Editing a nanobody against an ArsR-type protein

The target is an HTH arsR-type domain-containing protein from Chloroflexota. The site on it spans helices and neighbouring loops, with a mix of hydrophobic and charged side chains.

Target sequence, possibly one domain of the protein: MSSPIIKLSELLTCMSQPARIQILLGIGTQEACVCHLEAALGMSQASISQHLMILRKSNLVVTRRDGRHIFYSLGKPALLDVYKLVAITYGIDLNGLENLTFTPIPDCPCPQCNIEADQK

Starting nanobody: QVQLVQSGGGLVQAGGSLRLSCAASVRNIRYFSMGWYRQAPGKQRELVADIFISGITVYADSGKGRFTISRDNAKNTVYLQMNRLKPEDTAVYYCHALGFSGNFPSAWGQGTQVTVSS

Here is the predicted structure of the unmutated complex.
Amino acid sequence: MSSPIIKLSELLTCMSQPARIQILLGIGTQEACVCHLEAALGMSQASISQHLMILRKSNLVVTRRDGRHIFYSLGKPALLDVYKLVAITYGIDLNGLENLTFTPIPDCPCPQCNIEADQK
Amino acid sequence: QVQLVQSGGGLVQAGGSLRLSCAASVRNIRYFSMGWYRQAPGKQRELVADIFISGITVYADSGKGRFTISRDNAKNTVYLQMNRLKPEDTAVYYCHALGFSGNFPSAWGQGTQVTVSS
């Protein structure tokens, strides 16, 4: 049988890298495209795409295609609770987790840029 | 962004109960980790209770066993049931919504006073 410890270690290792933490938090509980994450996080599109490929291979993110846009979402949004629980337990300031700058991108179809769109 | 409106505070004698409510008016709270914090005069704001996206709850030691956080996603509301209140529970209580990122920035409710007389 597969080792539960190895499986847990692989998931925790994948989600612990600082850029991947930023990407997972940037996706949040809805969807994001690469252009949104680039604008929100200040990371290059190439870097974001590389990390998203790793996250997708580990089943931490999933994709939805809509025309020429690919939207990423968390496979299990409860994953974010892990970051909050660690922060609360070890006294890490939650403001560092919650204060990423949000700037809507013109003509971006992401739910994060279109509040009404997340109602459909 | 989410807007939070609190209700349910007031004056109560020691041993009594209060139920605080926090209604979101703009965004569905299912996207947020919700919590209650409190701040007594001259003290720092401190966690009272959290209810996570998954539904897991976490309580500060000061209210453990006496306080219960719950959420009703259909009513878009989070509650704090406070039983066996003590004078040291006197504080302004704040509802908090944590969205983790810029897609759902965090928000605080306006605060509600809870006063427990001995």
């Amino acid at each position: 049988m597969s080792s539960p410890i190895i499986k847990l270690s692989e998931l925790l290792t994948c989600m612990s890298q600082p850029a991947r933490i930023q990407i997972l938090l940037g996706i949040g509980t809805q969807e994001a495209c690469v252009c949104h994450l680039e604008a929100a996080l200040g990371m290059s599109q190439a870097s974001i795409s590389q990390h998203l490929m790793i996250l997708r291979k580990s089943n931490l993110v999933v994709t939805r295609r809509d025309g020429r846009h690919i939207f990423y979402s968390l496979g299990k949004p409860a994953l974010l609770d892990v970051y909050k629980l660690v922060a609360i337990t070890y006294g890490i300031d939650l403001n560092g987790l919650e204060n990423l700058t949000f700037t809507p991108i013109p003509d971006c179809p992401c739910p994060q840029c279109n509040i009404e769109a997340d109602q459909k | 962004q989410v807007q939070l409106v609190q209700s349910g505070g007031g004056l109560v004698q020691a041993g009594g109960s209060l139920r605080l409510s926090c209604a979101a008016s703009v965004r569905n709270i299912r996207y947020f980790s919700m919590g209650w914090y409190r701040q007594a005069p001259g003290k720092q704001r401190e966690l009272v209770a959290d209810i996570f996206i998954s539904g897991i709850t976490v309580y500060a030691d000061s209210g453990k066993g006496r306080f219960t956080i719950s959420r009703d996603n259909a009513k878009n509301t989070v509650y704090l049931q406070m039983n066996r209140l003590k004078p040291e529970d006197t504080a302004v209580y704040y509802c908090h919504a944590l969205g983790f990122s810029g897609n759902f920035p965090s928000a605080w409710g306006q605060g509600t006073q809870v006063t427990v007389s001995s």

Numbering runs sequentially along each chain, with no antibody scheme. All structures and outcomes come from comparing computer predictions, and none is measured. Each design edits the working design, the best nanobody so far.

Problem: In the nanobody, Y31 touches target T29, S33 and S54 hydrogen-bond to target K84 and D81 respectively, and F52 lies against target D81, K84, L85 and I88. What does Y31L+S33L+F52W+S54G do?

Solution: This design is expected to be a much weaker binder, and no reliable pose emerges. Lost hydrogen bonds or crowding by tryptophan could be responsible.

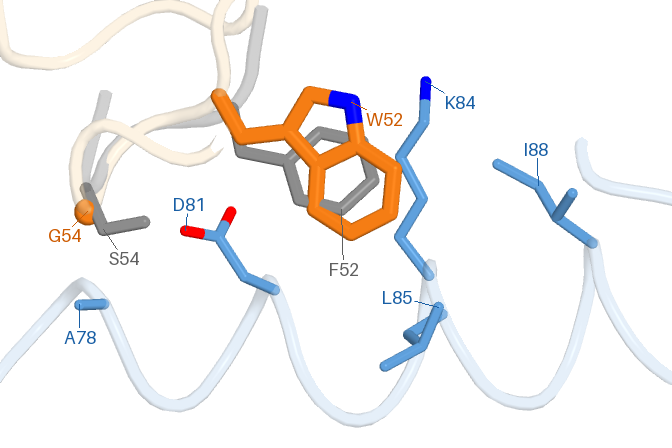
F52W and S54G near target D81, K84, L85 and I88, with old side chains gray, new ones orange and target residues blue. Throughout, dashed lines are the polar contacts of just the one model drawn; only those that persist from model to model count as bonds in the text.

Problem: What follows from R27V+D50Y+S54H+L98D? Binder R27 grazes target I115, S54 bonds to target D81, and target K84 receives both a salt bridge from D50 and packing from L98.

Solution: The edits are expected to reduce affinity sharply. The nanobody cannot be placed with confidence, perhaps because both partners of target K84 are replaced at once.

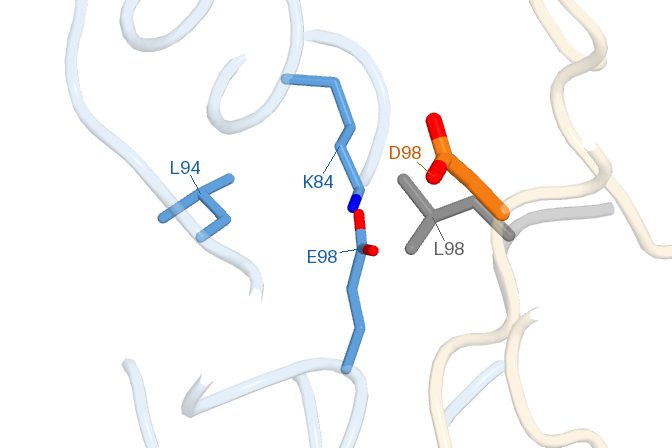
L98D beside target K84, L94 and E98.

Problem: Binder I53 contacts target L80 and D81, F100 rests on target L25 and L80, and S101 and G102 skim the target's loops. How does I53N+F100L+S101V+G102I fare?

Solution: A far weaker binder is expected, with no dependable pose. Branched side chains may hinder the CDR3 turn, while asparagine gives up hydrophobic surface.

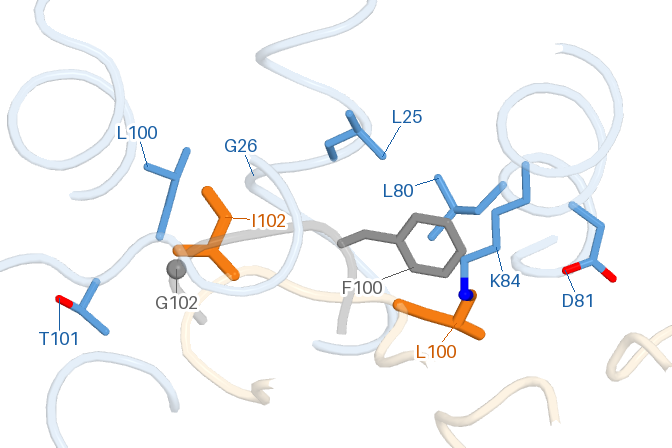
G102I and F100L near target L25, G26, L80 and L100.

Problem: Is R27W+Y31Q+S33Q+S101A helpful? Binder Y31 and S33 bond to target T29 and K84, while R27 brushes target I115 and S101 the stretch around target G26.

Solution: It is expected to reduce affinity greatly. With the pose uncertain, contacts cannot identify the harmful edit.

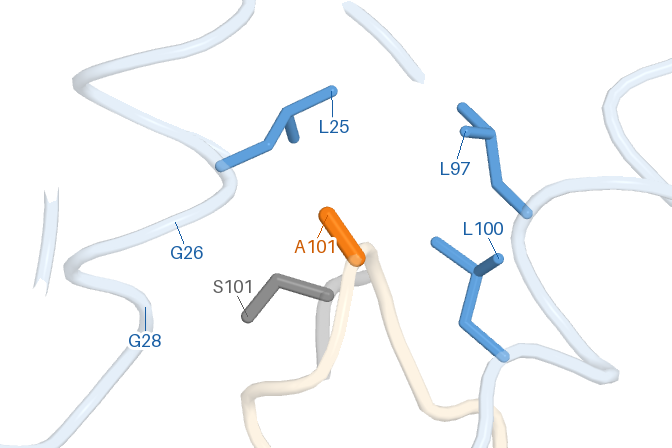
S101A beside target L25, G26, G28 and L100.

Problem: Binder S33 and F52 both touch target K84, with F52 also covering its helical neighbours. What happens with S33Q+F52Y?

Solution: The result is expected to be a much weaker binder and lacks a trustworthy pose. Both side chains grow, suggesting limited room against this helix, though neither edit is tested alone.

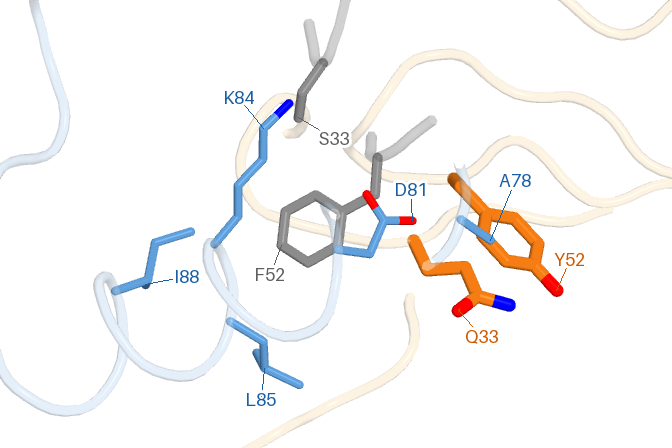
F52Y and S33Q near target D81, K84, L85 and I88.

Problem: What about S33G, which removes the binder hydroxyl that bonds to target K84?

Solution: Predicted affinity is about the same, and the working design keeps serine. Glycine only brushes target K84, so that hydrogen bond appears dispensable.

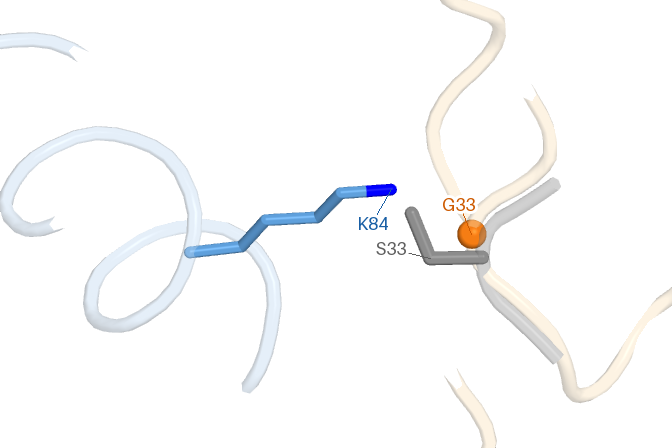
S33G beside target K84.

Problem: Binder S101 lightly touches target L25, G26, G28 and L100. What does S101G do?

Solution: It is expected to enhance affinity and enters the working design. G101 makes a backbone-to-backbone hydrogen bond with target L25. Having no side chain probably lets CDR3 bend and approach closely enough to form it.

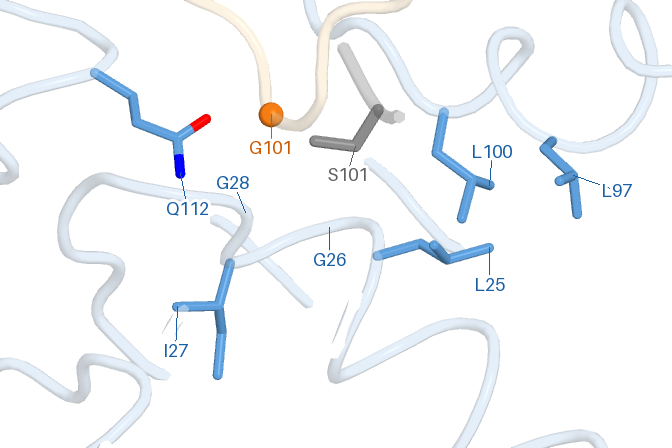
S101G beside target L25, G26, I27 and G28.

Problem: Binder Y31 rests against target T29, and the backbone of G102 now bonds to target Q112. How does Y31D+G102L compare?

Solution: This design is expected to be a stronger binder, and both edits are carried forward. D31 still touches target T29. L102 keeps the bond to target Q112, nestles among target G26, H36, L37, A40, F102 and Q112, and pairs its backbone with that of G26. Binder F100 gains a backbone bond to target T29, and N103 meets target F102. Leucine filling a largely hydrophobic patch is a plausible explanation, but the edits are not tested separately.

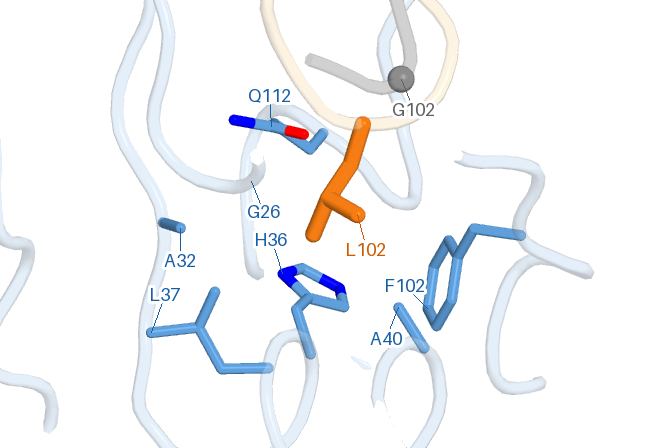
G102L among target G26, H36, L37, A40 and F102.

Problem: What comes of D31G+H96F+L102K+S106G? Binder D31 touches target T29, L102 fills the patch around target A40, and target E98 is grazed by H96 and hydrogen-bonded by S106.

Solution: A weaker binder is expected, and the pose shifts. K102 leaves the patch for a salt bridge with target D118, F96 and G106 meet target N95, and the backbone bonds to target G26 and T29 disappear. A charged side chain probably suits the patch poorly, although the other edits may contribute.

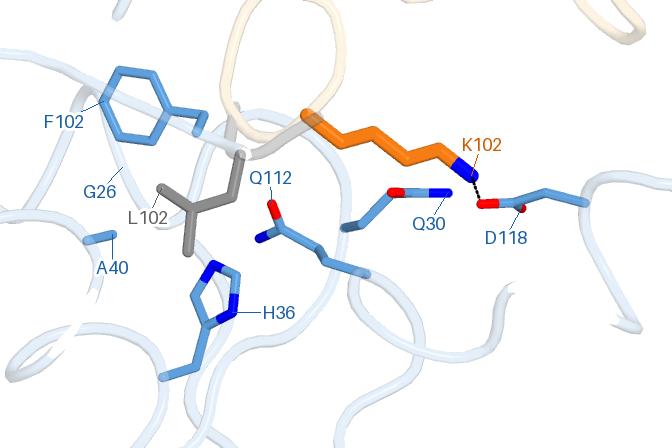
L102K with target Q30, H36, A40, Q112 and D118.

Problem: Binder I53 contacts target L80 and D81, L98 target K84 and E98, F100 target L25, G28, T29 and L80, and F104 target Q30. What does I53K+L98R+F100Y+F104S do?

Solution: It is expected to reduce affinity severely, leaving no credible pose. Hydrophobic contact residues all become more polar, and the new positive charges may repel target K84.

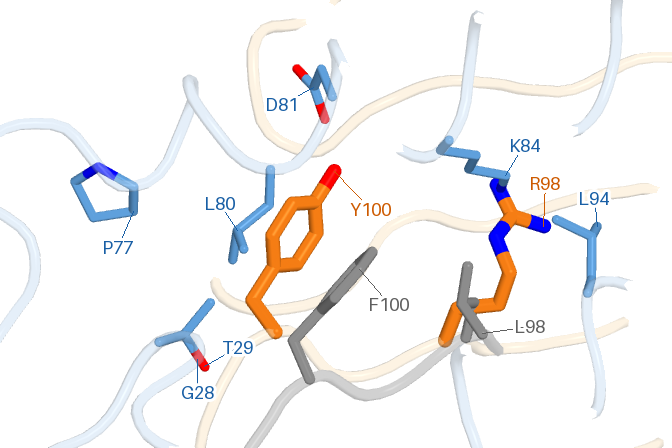
F100Y and L98R, laid onto the earlier design's pose, near target T29, L80, K84 and L94.

Problem: The ring of binder F52 covers target D81, K84, L85 and I88. Does F52L matter?

Solution: Affinity is expected to stay roughly level, and the edit is not adopted here. Leucine loses target I88 but keeps the rest, so an aromatic ring seems unnecessary.

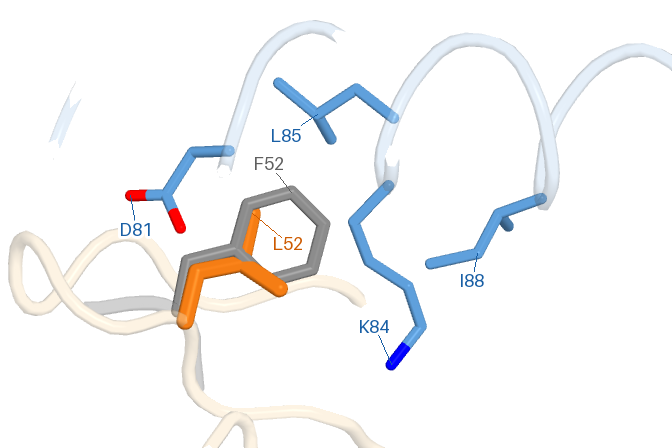
F52L against target D81, K84, L85 and I88.

Problem: How does S33N+S54R+L98T+L102I fare? Binder S33 and L98 touch target K84, S54 bonds to target D81, and L102 occupies the patch by target H36.

Solution: The design is expected to be a far weaker binder and finds no convincing pose. Arginine may be too long to replace serine beside target D81, and isoleucine's branching may disturb CDR3, but the causes cannot be separated.

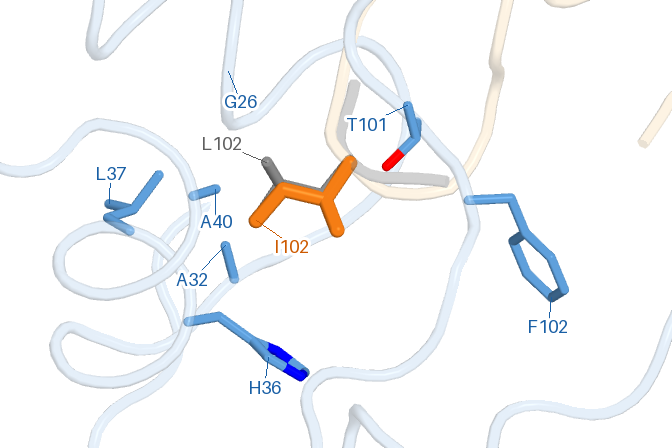
L102I among target G26, H36, L37, A40 and F102.

Problem: Binder G101 shares a backbone hydrogen bond with target L25. What is the effect of G101F?

Solution: The edit is expected to reduce affinity. The ring settles on target Q30, which binder F104 no longer covers, and the backbone bonds to target L25 and G26 are lost. Bulk here apparently holds the two backbones apart.

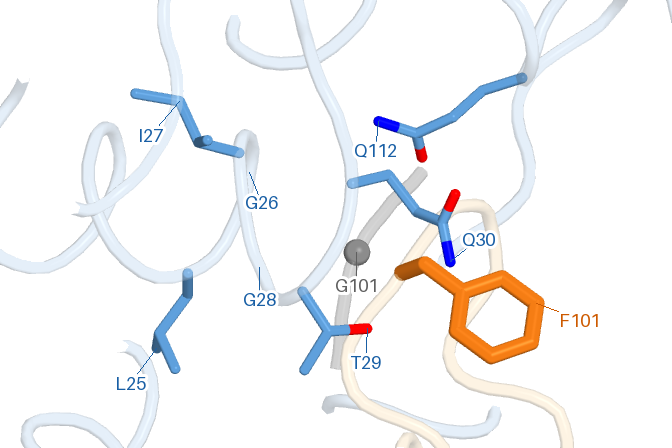
G101F near target L25, G26, T29 and Q30.

Problem: Binder G99 makes only glancing contact with target E98. What does G99H bring?

Solution: This is expected to be a weaker binder. Histidine finds no lasting partner on the target, and the contacts do not explain the decline.

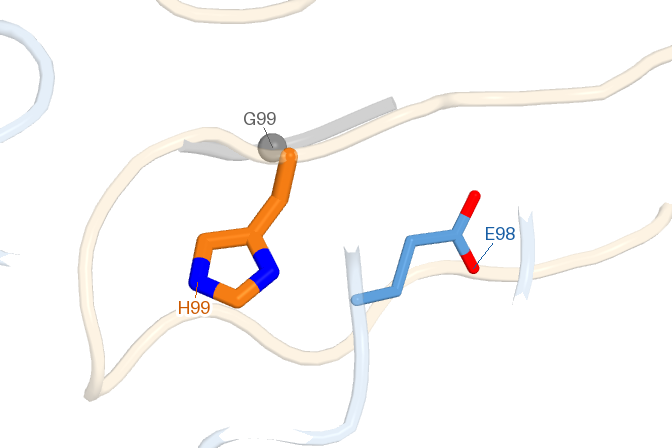
G99H near target E98.

Problem: Binder D50 forms a salt bridge with target K84, F52 and L98 flank that lysine, and V58 grazes target L85. What happens with D50S+F52K+V58L+L98F?

Solution: Together the edits are expected to reduce affinity steeply, and the pose becomes unreliable. Removing an acid and adding a lysine beside target K84 plausibly turns attraction into repulsion.

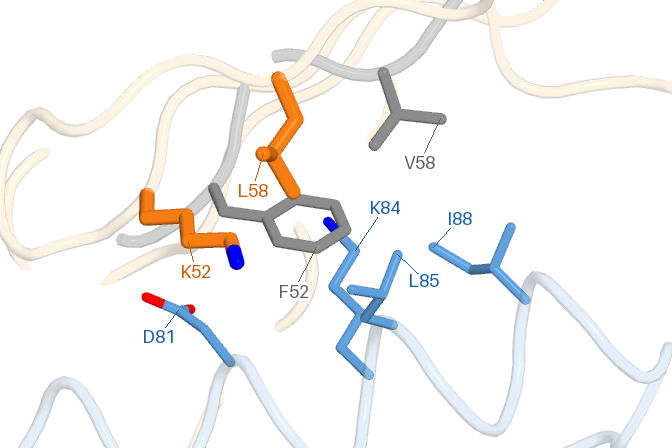
F52K and V58L near target D81, K84, L85 and I88.

Problem: What does F32Y+F52L+I53M+G99R do? Binder F32 has no consistent contact, F52 and I53 lie along the helix around target D81, and G99 skims target E98.

Solution: The combination is expected to enhance affinity and becomes the working design. Target D118 gains a hydrogen bond from Y32, packing from R27 and a salt bridge from R99, which also bonds to target T29. L52 touches target D81 and K84, and M53 keeps the backbone bond to D81. Since F52L alone is neutral, the new polar contacts are a likely source of the gain, though no single edit can be credited. Arginine offers reach and a dependable charge that histidine at 99 lacks.

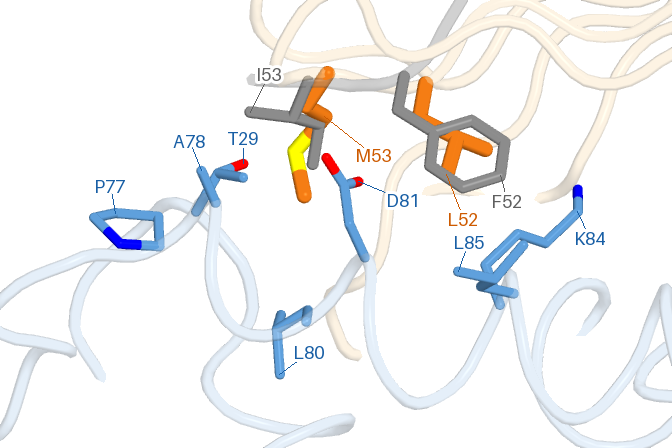
F52L and I53M near target L80, D81, K84 and L85.

Problem: Binder F100 now sits against target L25, L80 and L94, with a backbone bond to target T29. How does F100I compare?

Solution: A weaker binder is expected. Isoleucine keeps the bond and touches target L25 and L80 but misses L94, probably because it spans less of this hydrophobic cluster. Binder R27 also loses its packing against target D118, while N103 gains a bond to the backbone of target F102.

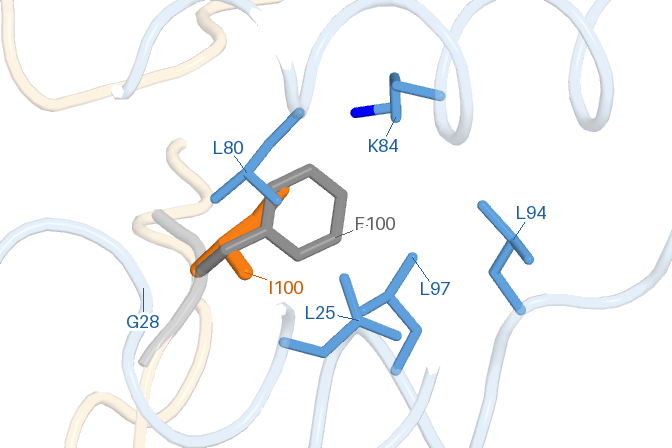
F100I among target L25, L80 and L94.

The best design overall carries Y31D+F32Y+F52L+I53M+G99R+S101G+G102L. It is expected to be a much stronger binder than the start, and its interface is predicted with moderate confidence.

Final nanobody: QVQLVQSGGGLVQAGGSLRLSCAASVRNIRDYSMGWYRQAPGKQRELVADILMSGITVYADSGKGRFTISRDNAKNTVYLQMNRLKPEDTAVYYCHALRFGLNFPSAWGQGTQVTVSS

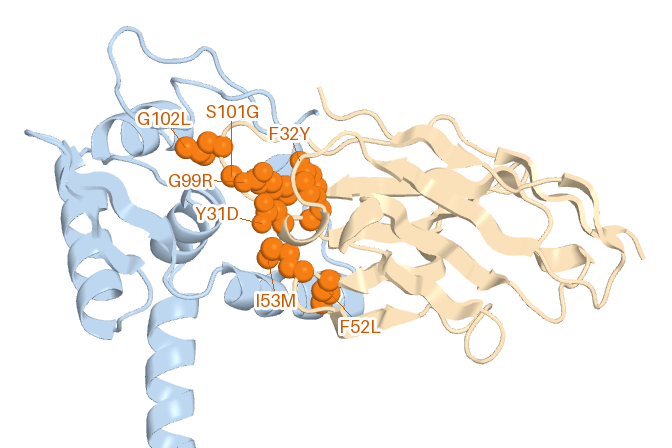
The final complex, with the target pale blue, the binder pale orange and side chains that differ from the start as orange spheres.

The predictions favor a CDR3 whose residues 100 to 102 pair with the backbone of target T29, L25 and G26. The preferred residues are phenylalanine at 100 to span the target's leucines, glycine at 101 for close approach, and leucine at 102 for the patch by target H36 and A40.

Along the target helix, the favored design keeps acidic D50 and hydrophobic L98 at target K84, and small, polar S54 at target D81, although these are only varied in combination. Binder position 52 accepts phenylalanine or leucine, and 33 accepts serine or glycine. Tyrosine at 32 and arginine at 99 appear to suit target D118.

The predictions argue against bulk at binder position 101, isoleucine at 100 and histidine at 99. With less certainty, because the edits come in groups, they also disfavor a charge at 102, larger residues at 33 or 54, and positive charge beside target K84.